Student: Which surface of the target does this antibody Fv cover?

Tutor: The target is a TF-B3 domain-containing protein from Solanaceae. The Fv covers a set of strands bearing aromatic and aliphatic side chains, along with nearby loops rich in polar and charged residues and a short piece of helix. Every structure and binding effect here is a prediction, not an experimental finding.

Student: The target sequence is: MSNFGGNPNDELSFYKIVLDPRMEELRVPSTLVNRMREETMGEVLLKCGDGDKYWNITTREDGNSMYFHGGWKEFALENHIQMTQVLFFNYDGAKTFTVRIFDKNGLEK

The starting binder is: VH: QVQLVQSGAEVKKPGASVKVSCKAFGYTFTNYFIHWVRQAPGQGLEWVGWIDPKNGETNYAQKFQGRVTMTRDTSISTAYMELSRLRSDDTAVYYCARLPFGLQPEGIWGQGTMVTVSS VL: DIQMTQSPSSVSASVGDRVTIACRASESIEIYLNWYQQRPGKAPQLLIYAISLLKSGVPSRFSGSGSGTDFTLTINSLQPEDFATYYCQQQDFYPYTFGGGTKLEIK

Modelled complex:
Amino acid sequence: MSNFGGNPNDELSFYKIVLDPRMEELRVPSTLVNRMREETMGEVLLKCGDGDKYWNITTREDGNSMYFHGGWKEFALENHIQMTQVLFFNYDGAKTFTVRIFDKNGLEK
Amino acid sequence: QVQLVQSGAEVKKPGASVKVSCKAFGYTFTNYFIHWVRQAPGQGLEWVGWIDPKNGETNYAQKFQGRVTMTRDTSISTAYMELSRLRSDDTAVYYCARLPFGLQPEGIWGQGTMVTVSS
Amino acid sequence: DIQMTQSPSSVSASVGDRVTIACRASESIEIYLNWYQQRPGKAPQLLIYAISLLKSGVPSRFSGSGSGTDFTLTINSLQPEDFATYYCQQQDFYPYTFGGGTKLEIK
């Protein structure tokens, strides 16, 4: 059985609409859960834009779902994430997600 | 006015390749992802993938991985989709489109390009 | 892949009727559900995004509802121009799959 089939980039990015910027956690797409469980050991790094800062985020599992959990709210607050924005995540397949932020008009911040 | 204009119909033999173009008008090309969607005659819609024109990043449906290449030329606001090793079941209308992103409702579709693969 | 199942595959109705089209996802897709209309020989057009939000210019007789895995497009007071095929689509995760379509025929 193919582990992650074809090109890693095909399965390693996703986007999320910010419905409540104060939420404590964010659901990760189900197709990434097995890879993340094995590669991250319950902890990931987020970076935003081209800055040098990383945020350490713990993950939480609930049934077949995985969430960015501890540290998520701090990441969102410090990056001024607002309702109606879109977050585009690119996962490097190891521990790091790069986040691109788009405003409600669809333009990248 | 915002629109996407595609290249004309193509007839190909099995094993060949086809490259369809999609030229953007009326908006800043690099600000929006371009999706490709195909529709075989009398059939439903099938997502092929997207390209981010800003940086050239792509994401392809697994079934096309290894046969599809999406590119763009930002100097002429044009996206391309190339599909190789064609077979008869690749016969379809290929659309480029701006699909919804977040809470932006913009749904702009090209007119479609018919690609016919026959021996 | 997330499977999207539409029903019915076709429906015949009269002008003025209320028509309901169902769409079911094989797993939760949260709010990432769109509806498209495709008239014969034309490209698809977006009607509804995020389950229930109408694209600008879409008549208010169109509405969307649902949650999680079960979604509905409703056309109140069907008009002659509504003769088309309707598709649902999920954008929760790749590939962004479409339903099989529902062909609406006007009697």

How do we refer to their residues?

Tutor: H: and L: mark the binder's heavy and light chains, each numbered sequentially, and target residues have no prefix. Each step is compared with the parent sequence, the best design up to that point.

Student: H:Q104 lies against K104 and N105 and hydrogen-bonds to the K104 backbone, while L:Q91 grazes Y15. Is the binder worse after H:Q104T/L:Q91F?

Tutor: Yes, it is predicted to bind far worse. No reliable pose emerges. Threonine may be too short to reach that backbone, or phenylalanine may crowd Y15, but the two effects cannot be separated.

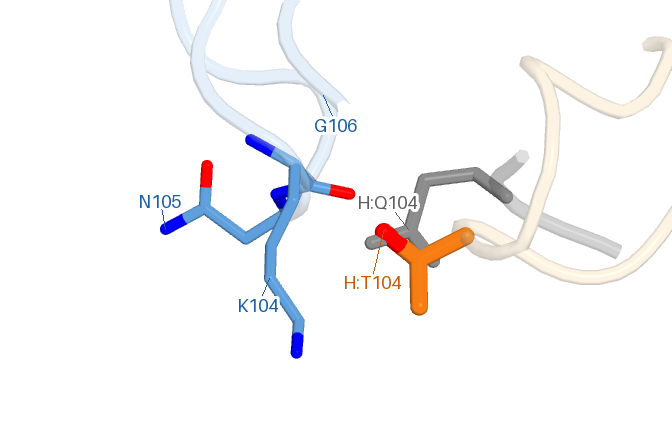
H:Q104T is overlaid on the earlier pose near K104, N105 and G106, with the old side chain gray, the new one orange and target residues blue. These views use one predicted model apiece and draw its polar contacts as dashes; only those that persist from model to model count as bonds in the text.

Student: H:F101, in CDR-H3, rests on Y15, V86 and F102, and L:Y96 just brushes Y15. Would H:F101V/L:Y96I bind more weakly or more strongly?

Tutor: Much more weakly, the prediction says, and its placement is uncertain. Valine probably cannot cover that hydrophobic patch as a ring does, though losing L:Y96 may also matter.

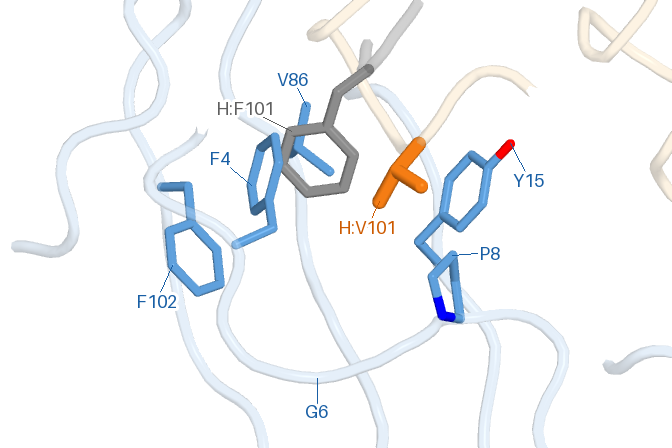
H:F101V is shown with target residues including Y15, V86 and F102.

Student: H:Y32 lightly contacts N105 and L107, and H:L103 sits against I17 and T84. Does H:Y32G/H:L103T improve binding?

Tutor: No, predicted binding declines sharply, leaving no dependable pose. Threonine offers less nonpolar surface than leucine, and glycine may loosen CDR-H1; either could be responsible.

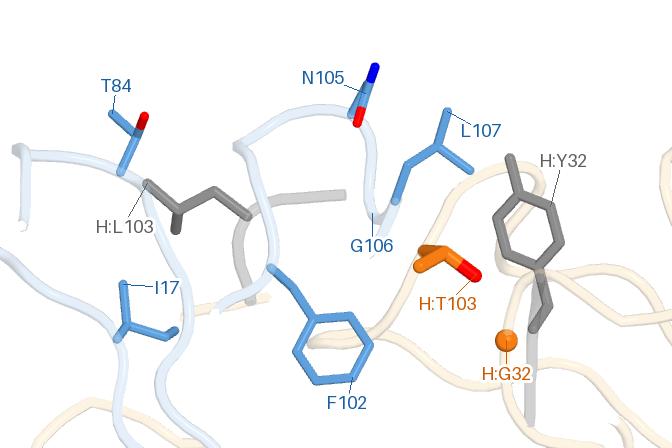
H:Y32G/H:L103T is overlaid on the earlier pose near I17, T84, N105 and L107.

Student: L:Y32, in CDR-L1, packs against Y15 and I17 and hydrogen-bonds to the I17 backbone. What does L:Y32D do to affinity?

Tutor: It lowers the predicted affinity. The new contacts are unclear, but a short, charged side chain seems poorly suited to replace a ring against those largely nonpolar neighbors.

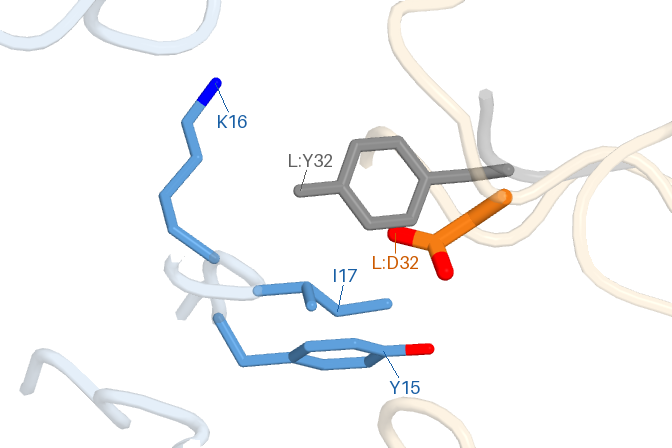
L:Y32D is shown beside Y15, K16 and I17.

Student: Tell me whether L:Y32V, which puts a nonpolar residue in that tyrosine's place, affects binding.

Tutor: It seems to: modelled binding weakens greatly, with no settled pose. Hydrophobicity alone appears insufficient, since valine lacks both the reach and the hydroxyl.

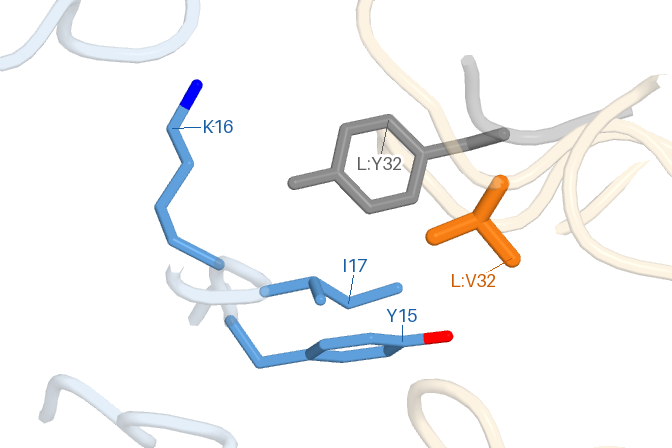
L:Y32V is shown with Y15, K16 and I17.

Student: L:Y32W keeps an aromatic ring at the position facing Y15 and I17. Is that a worse binder than the parent sequence?

Tutor: Yes, far worse by prediction. It cannot be placed with confidence, but the larger indole may fit badly and fail to reproduce tyrosine's hydrogen bond.

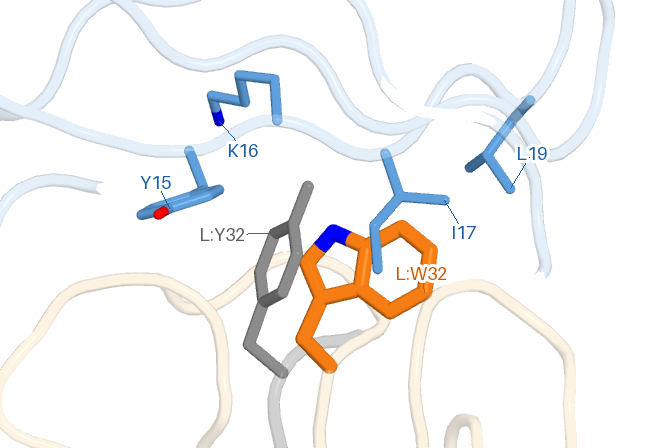
L:Y32W is shown among Y15, K16, I17 and L19.

Student: H:F101 contacts Y15, V86 and F102, while H:G107 has no steady contact. Would H:F101W/H:G107D bind more weakly or more strongly?

Tutor: More strongly, according to the prediction, so this becomes the parent sequence. H:W101 keeps those partners and adds F88, while H:D107 makes no lasting contact. Elsewhere, L:Q91 gains a hydrogen bond to Y15 and L:I2 meets T31. The larger ring plausibly fills the patch better, though neither mutation is tested alone.

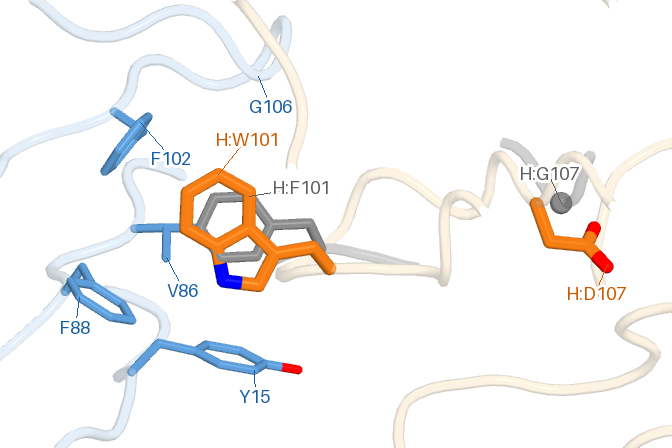
H:F101W/H:G107D is shown with Y15, V86, F88 and F102.

Student: L:Y32 now touches K16 as well as Y15 and I17. Does L:Y32R improve on the new parent sequence?

Tutor: No, computed binding drops steeply, and no clear pose is found. Arginine removes the ring and may be repelled by K16.

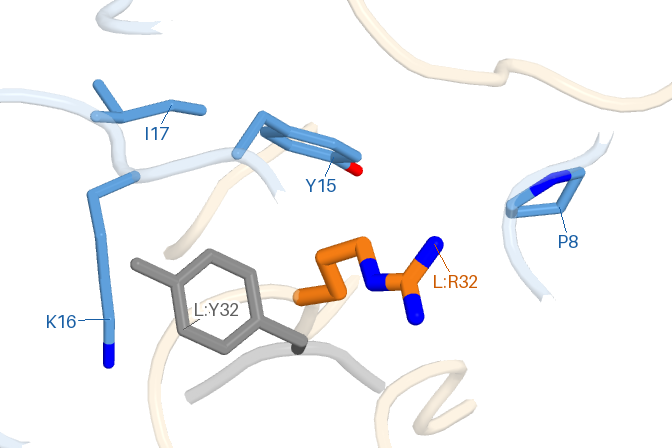
L:Y32R is shown with P8, Y15, K16 and I17.

Student: L:S28, also in CDR-L1, only skims R27 and S30. What does L:S28L do to affinity?

Tutor: It lowers the expected affinity a great deal. There is no trustworthy pose, and serine's faint contacts do not explain so large a loss.

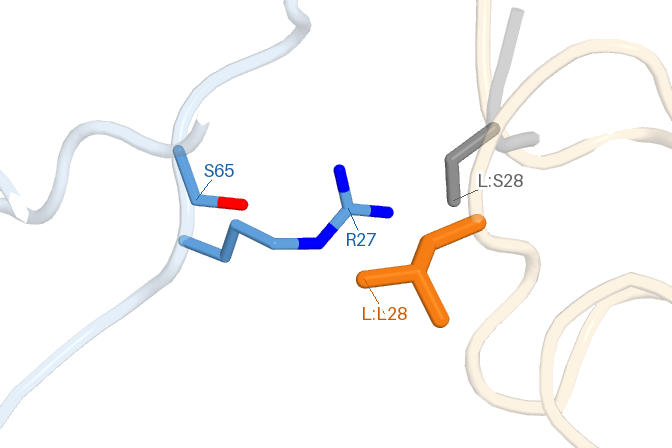
L:S28L is shown near R27 and S65.

Student: In CDR-L3, L:F93 lies against E11, L12, F14, P29, T31 and L32, and L:Y94 against E11 and S13. Tell me whether L:F93S/L:Y94F affects binding.

Tutor: It seems to: predicted binding improves, and both mutations carry forward. L:S93 keeps only P29, while L:F94 contacts S13 and F88. The H:G102 backbone gains a hydrogen bond to Y15, and L:I2 leaves T31. Shedding bulk may let the loops settle better, but with so much packing lost, the contacts do not fully explain the gain.

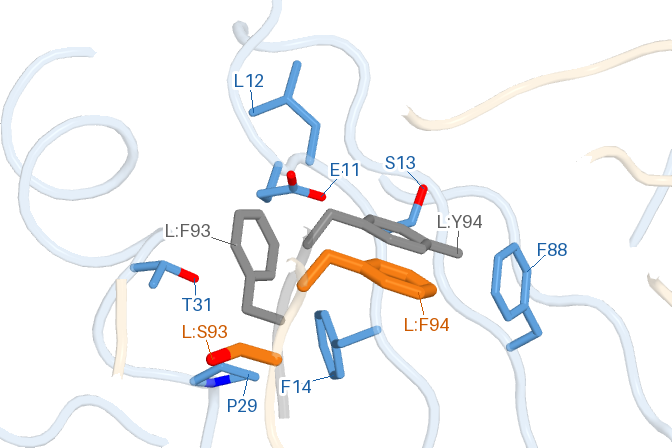
L:F93S/L:Y94F is shown with target residues including S13, F14, P29, T31 and F88.

Student: L:Y32 still lies along Y15, K16 and I17, bonded to the I17 backbone. Is the binder worse after L:Y32L?

Tutor: Yes, it is modelled as far worse. Leucine touches Y15 and I17 but loses K16 and the hydrogen bond. The bond from H:G102 to Y15 and the salt bridge from L:E30 to R27 also disappear, suggesting that tyrosine helps position its neighbors.

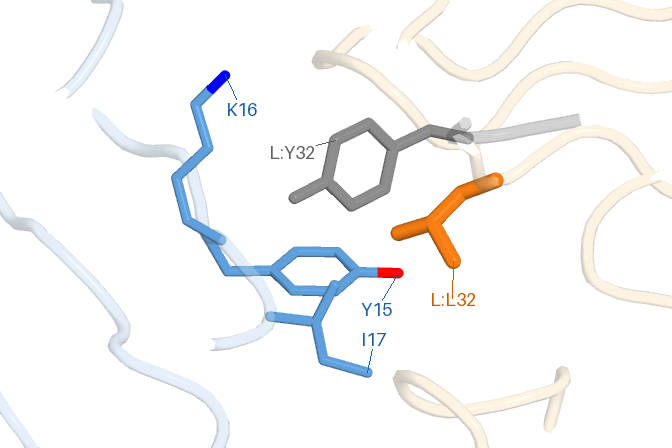
L:Y32L is shown next to Y15, K16 and I17.

Student: L:E30 forms salt bridges with K16 and R27, and L:P95 has no regular target partner. Would L:E30D/L:P95H bind more weakly or more strongly?

Tutor: Far more weakly in the prediction, with no convincing pose. Aspartate keeps the charge but may fall short of its partners, and replacing proline may reshape CDR-L3.

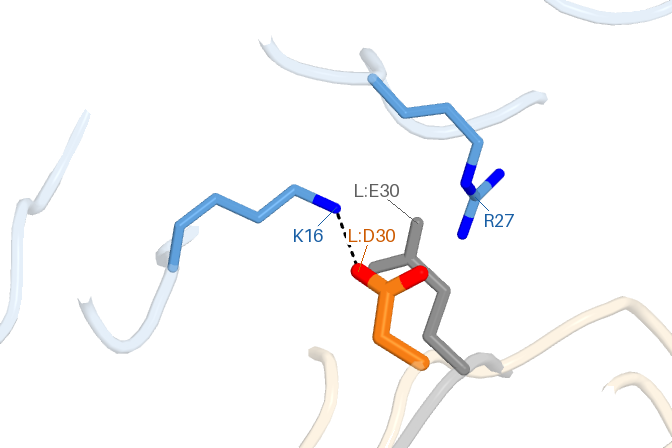
L:E30D is shown with K16 and R27.

Student: H:N31, in CDR-H1, rests on L107, and L:Y32 on Y15, K16 and I17. Does H:N31T/L:Y32R improve binding?

Tutor: No, predicted binding falls heavily. H:T31 still meets L107, but L:R32 packs only against Y15, loses the backbone bond and sits near the positive K16 and R27. Arginine is the likelier cause, given its earlier result alone.

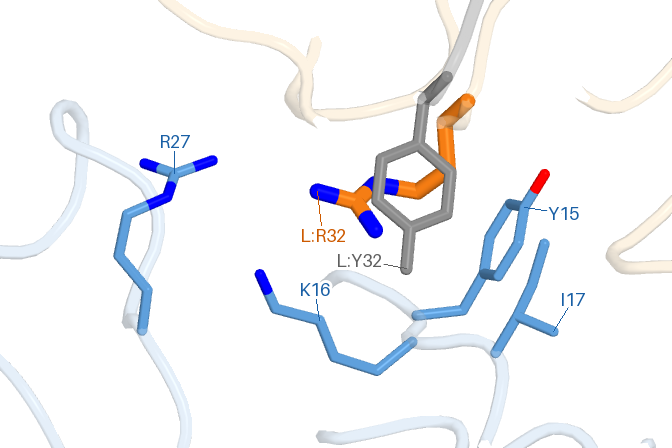
L:Y32R is shown with Y15, K16, I17 and R27.

Student: L:F94 touches S13 and F88. What does L:F94H do to affinity?

Tutor: It raises the computed affinity and joins the parent sequence. Histidine gives up F88 but stays against S13 and hydrogen-bonds to its backbone. H:E57 regains a hydrogen bond to N90, although L:D1 comes near the similarly charged E11. A ring with polar nitrogens probably suits this available stretch of backbone.

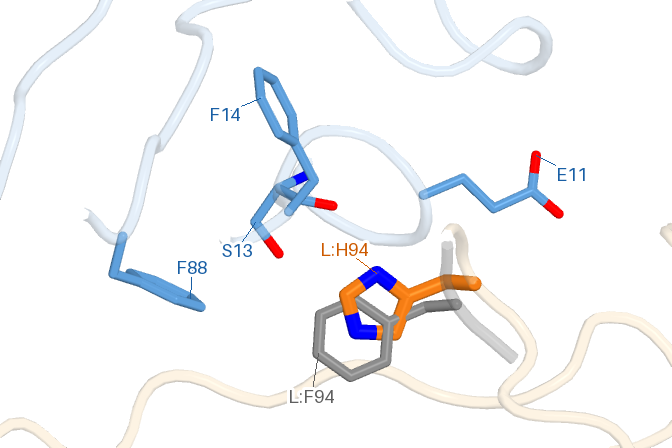
L:F94H is shown with E11, S13, F14 and F88.

Student: L:S93 now only brushes P29 and T31, while L:Y32 keeps its hold on Y15, K16 and I17. Tell me whether L:Y32G/L:S93N affects binding.

Tutor: It seems to: predicted binding weakens severely, and the pose is unresolved. Glycine removes the whole tyrosine side chain, which probably accounts for the loss.

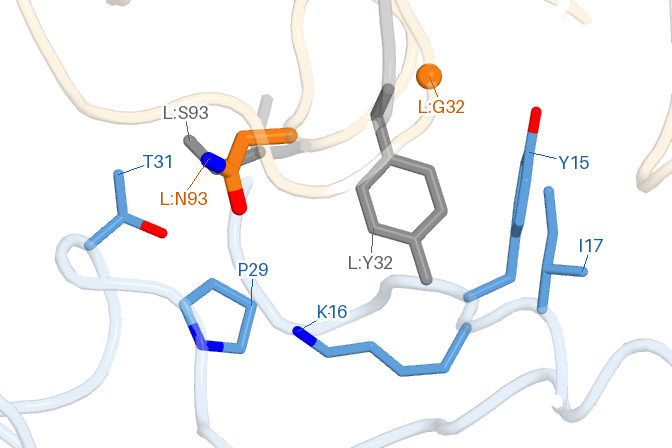
L:Y32G/L:S93N is shown with Y15, K16, I17, P29 and T31.

Student: Is the binder worse after L:S93N alone, replacing that serine beside P29 and T31?

Tutor: No, it is predicted to bind about the same, so the parent sequence stays. Asparagine packs against both and hydrogen-bonds to the side chain and backbone of T31. L:I31 also reaches I17, and L:D1 is no longer close to E11. The new bonds may only repay the cost of displacing water. This result also points to L:Y32G as the cause of the previous loss.

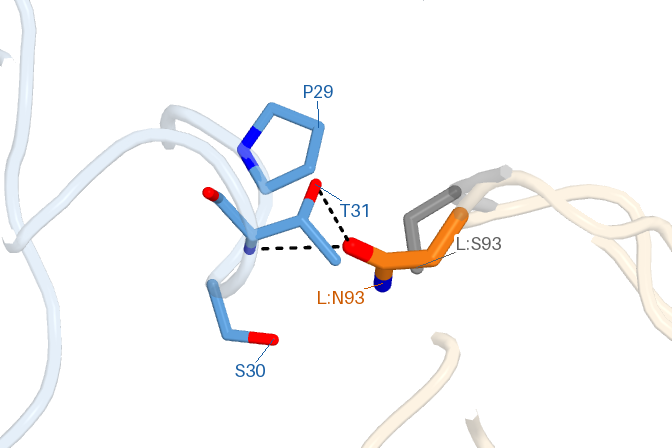
L:S93N is shown beside P29, S30 and T31.

Student: Which design comes out best overall?

Tutor: The one carrying H:F101W/H:G107D/L:F93S/L:Y94H. It is predicted to bind far better than the start, with moderate confidence in its modelled interface.

Its sequence is: VH: QVQLVQSGAEVKKPGASVKVSCKAFGYTFTNYFIHWVRQAPGQGLEWVGWIDPKNGETNYAQKFQGRVTMTRDTSISTAYMELSRLRSDDTAVYYCARLPWGLQPEDIWGQGTMVTVSS VL: DIQMTQSPSSVSASVGDRVTIACRASESIEIYLNWYQQRPGKAPQLLIYAISLLKSGVPSRFSGSGSGTDFTLTINSLQPEDFATYYCQQQDSHPYTFGGGTKLEIK

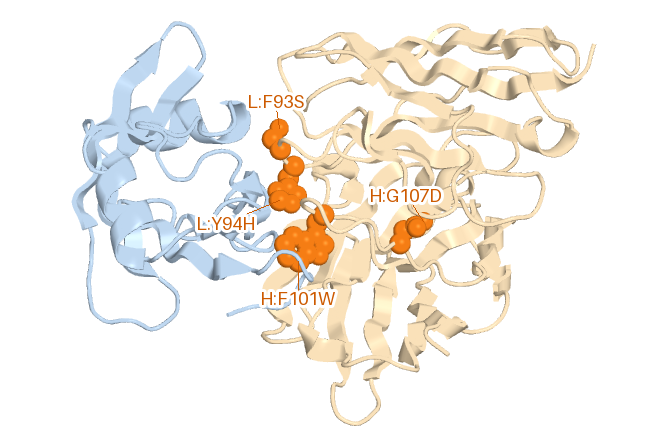
The whole final complex is shown with the target pale blue, the binder pale orange and side chains that differ from the start as orange spheres.

Student: What does this target want from a binder?

Tutor: The predictions most clearly favor tyrosine at L:32, combining a ring against Y15 and I17 with a hydrogen bond to the backbone. They also favor a large aromatic at H:101 over Y15, V86 and F102, and histidine at L:94 for the S13 backbone. Serine and asparagine serve about equally at L:93.

The favored design keeps L:E30 and L:D92 against the basic patch of K16 and R27, H:L103 against I17 and T84, and H:Q104 at the K104 backbone. H:F33 and H:W50 cover F88, and H:D52 pairs with R100. Support for these, as for H:101, comes only from paired mutations or modelled contacts.

The predictions argue against replacing L:Y32, putting positive charge near K16 and R27, shortening the contacting side chains of CDR-H3, or placing leucine at L:28. Extra contacts alone do not guarantee better predicted binding.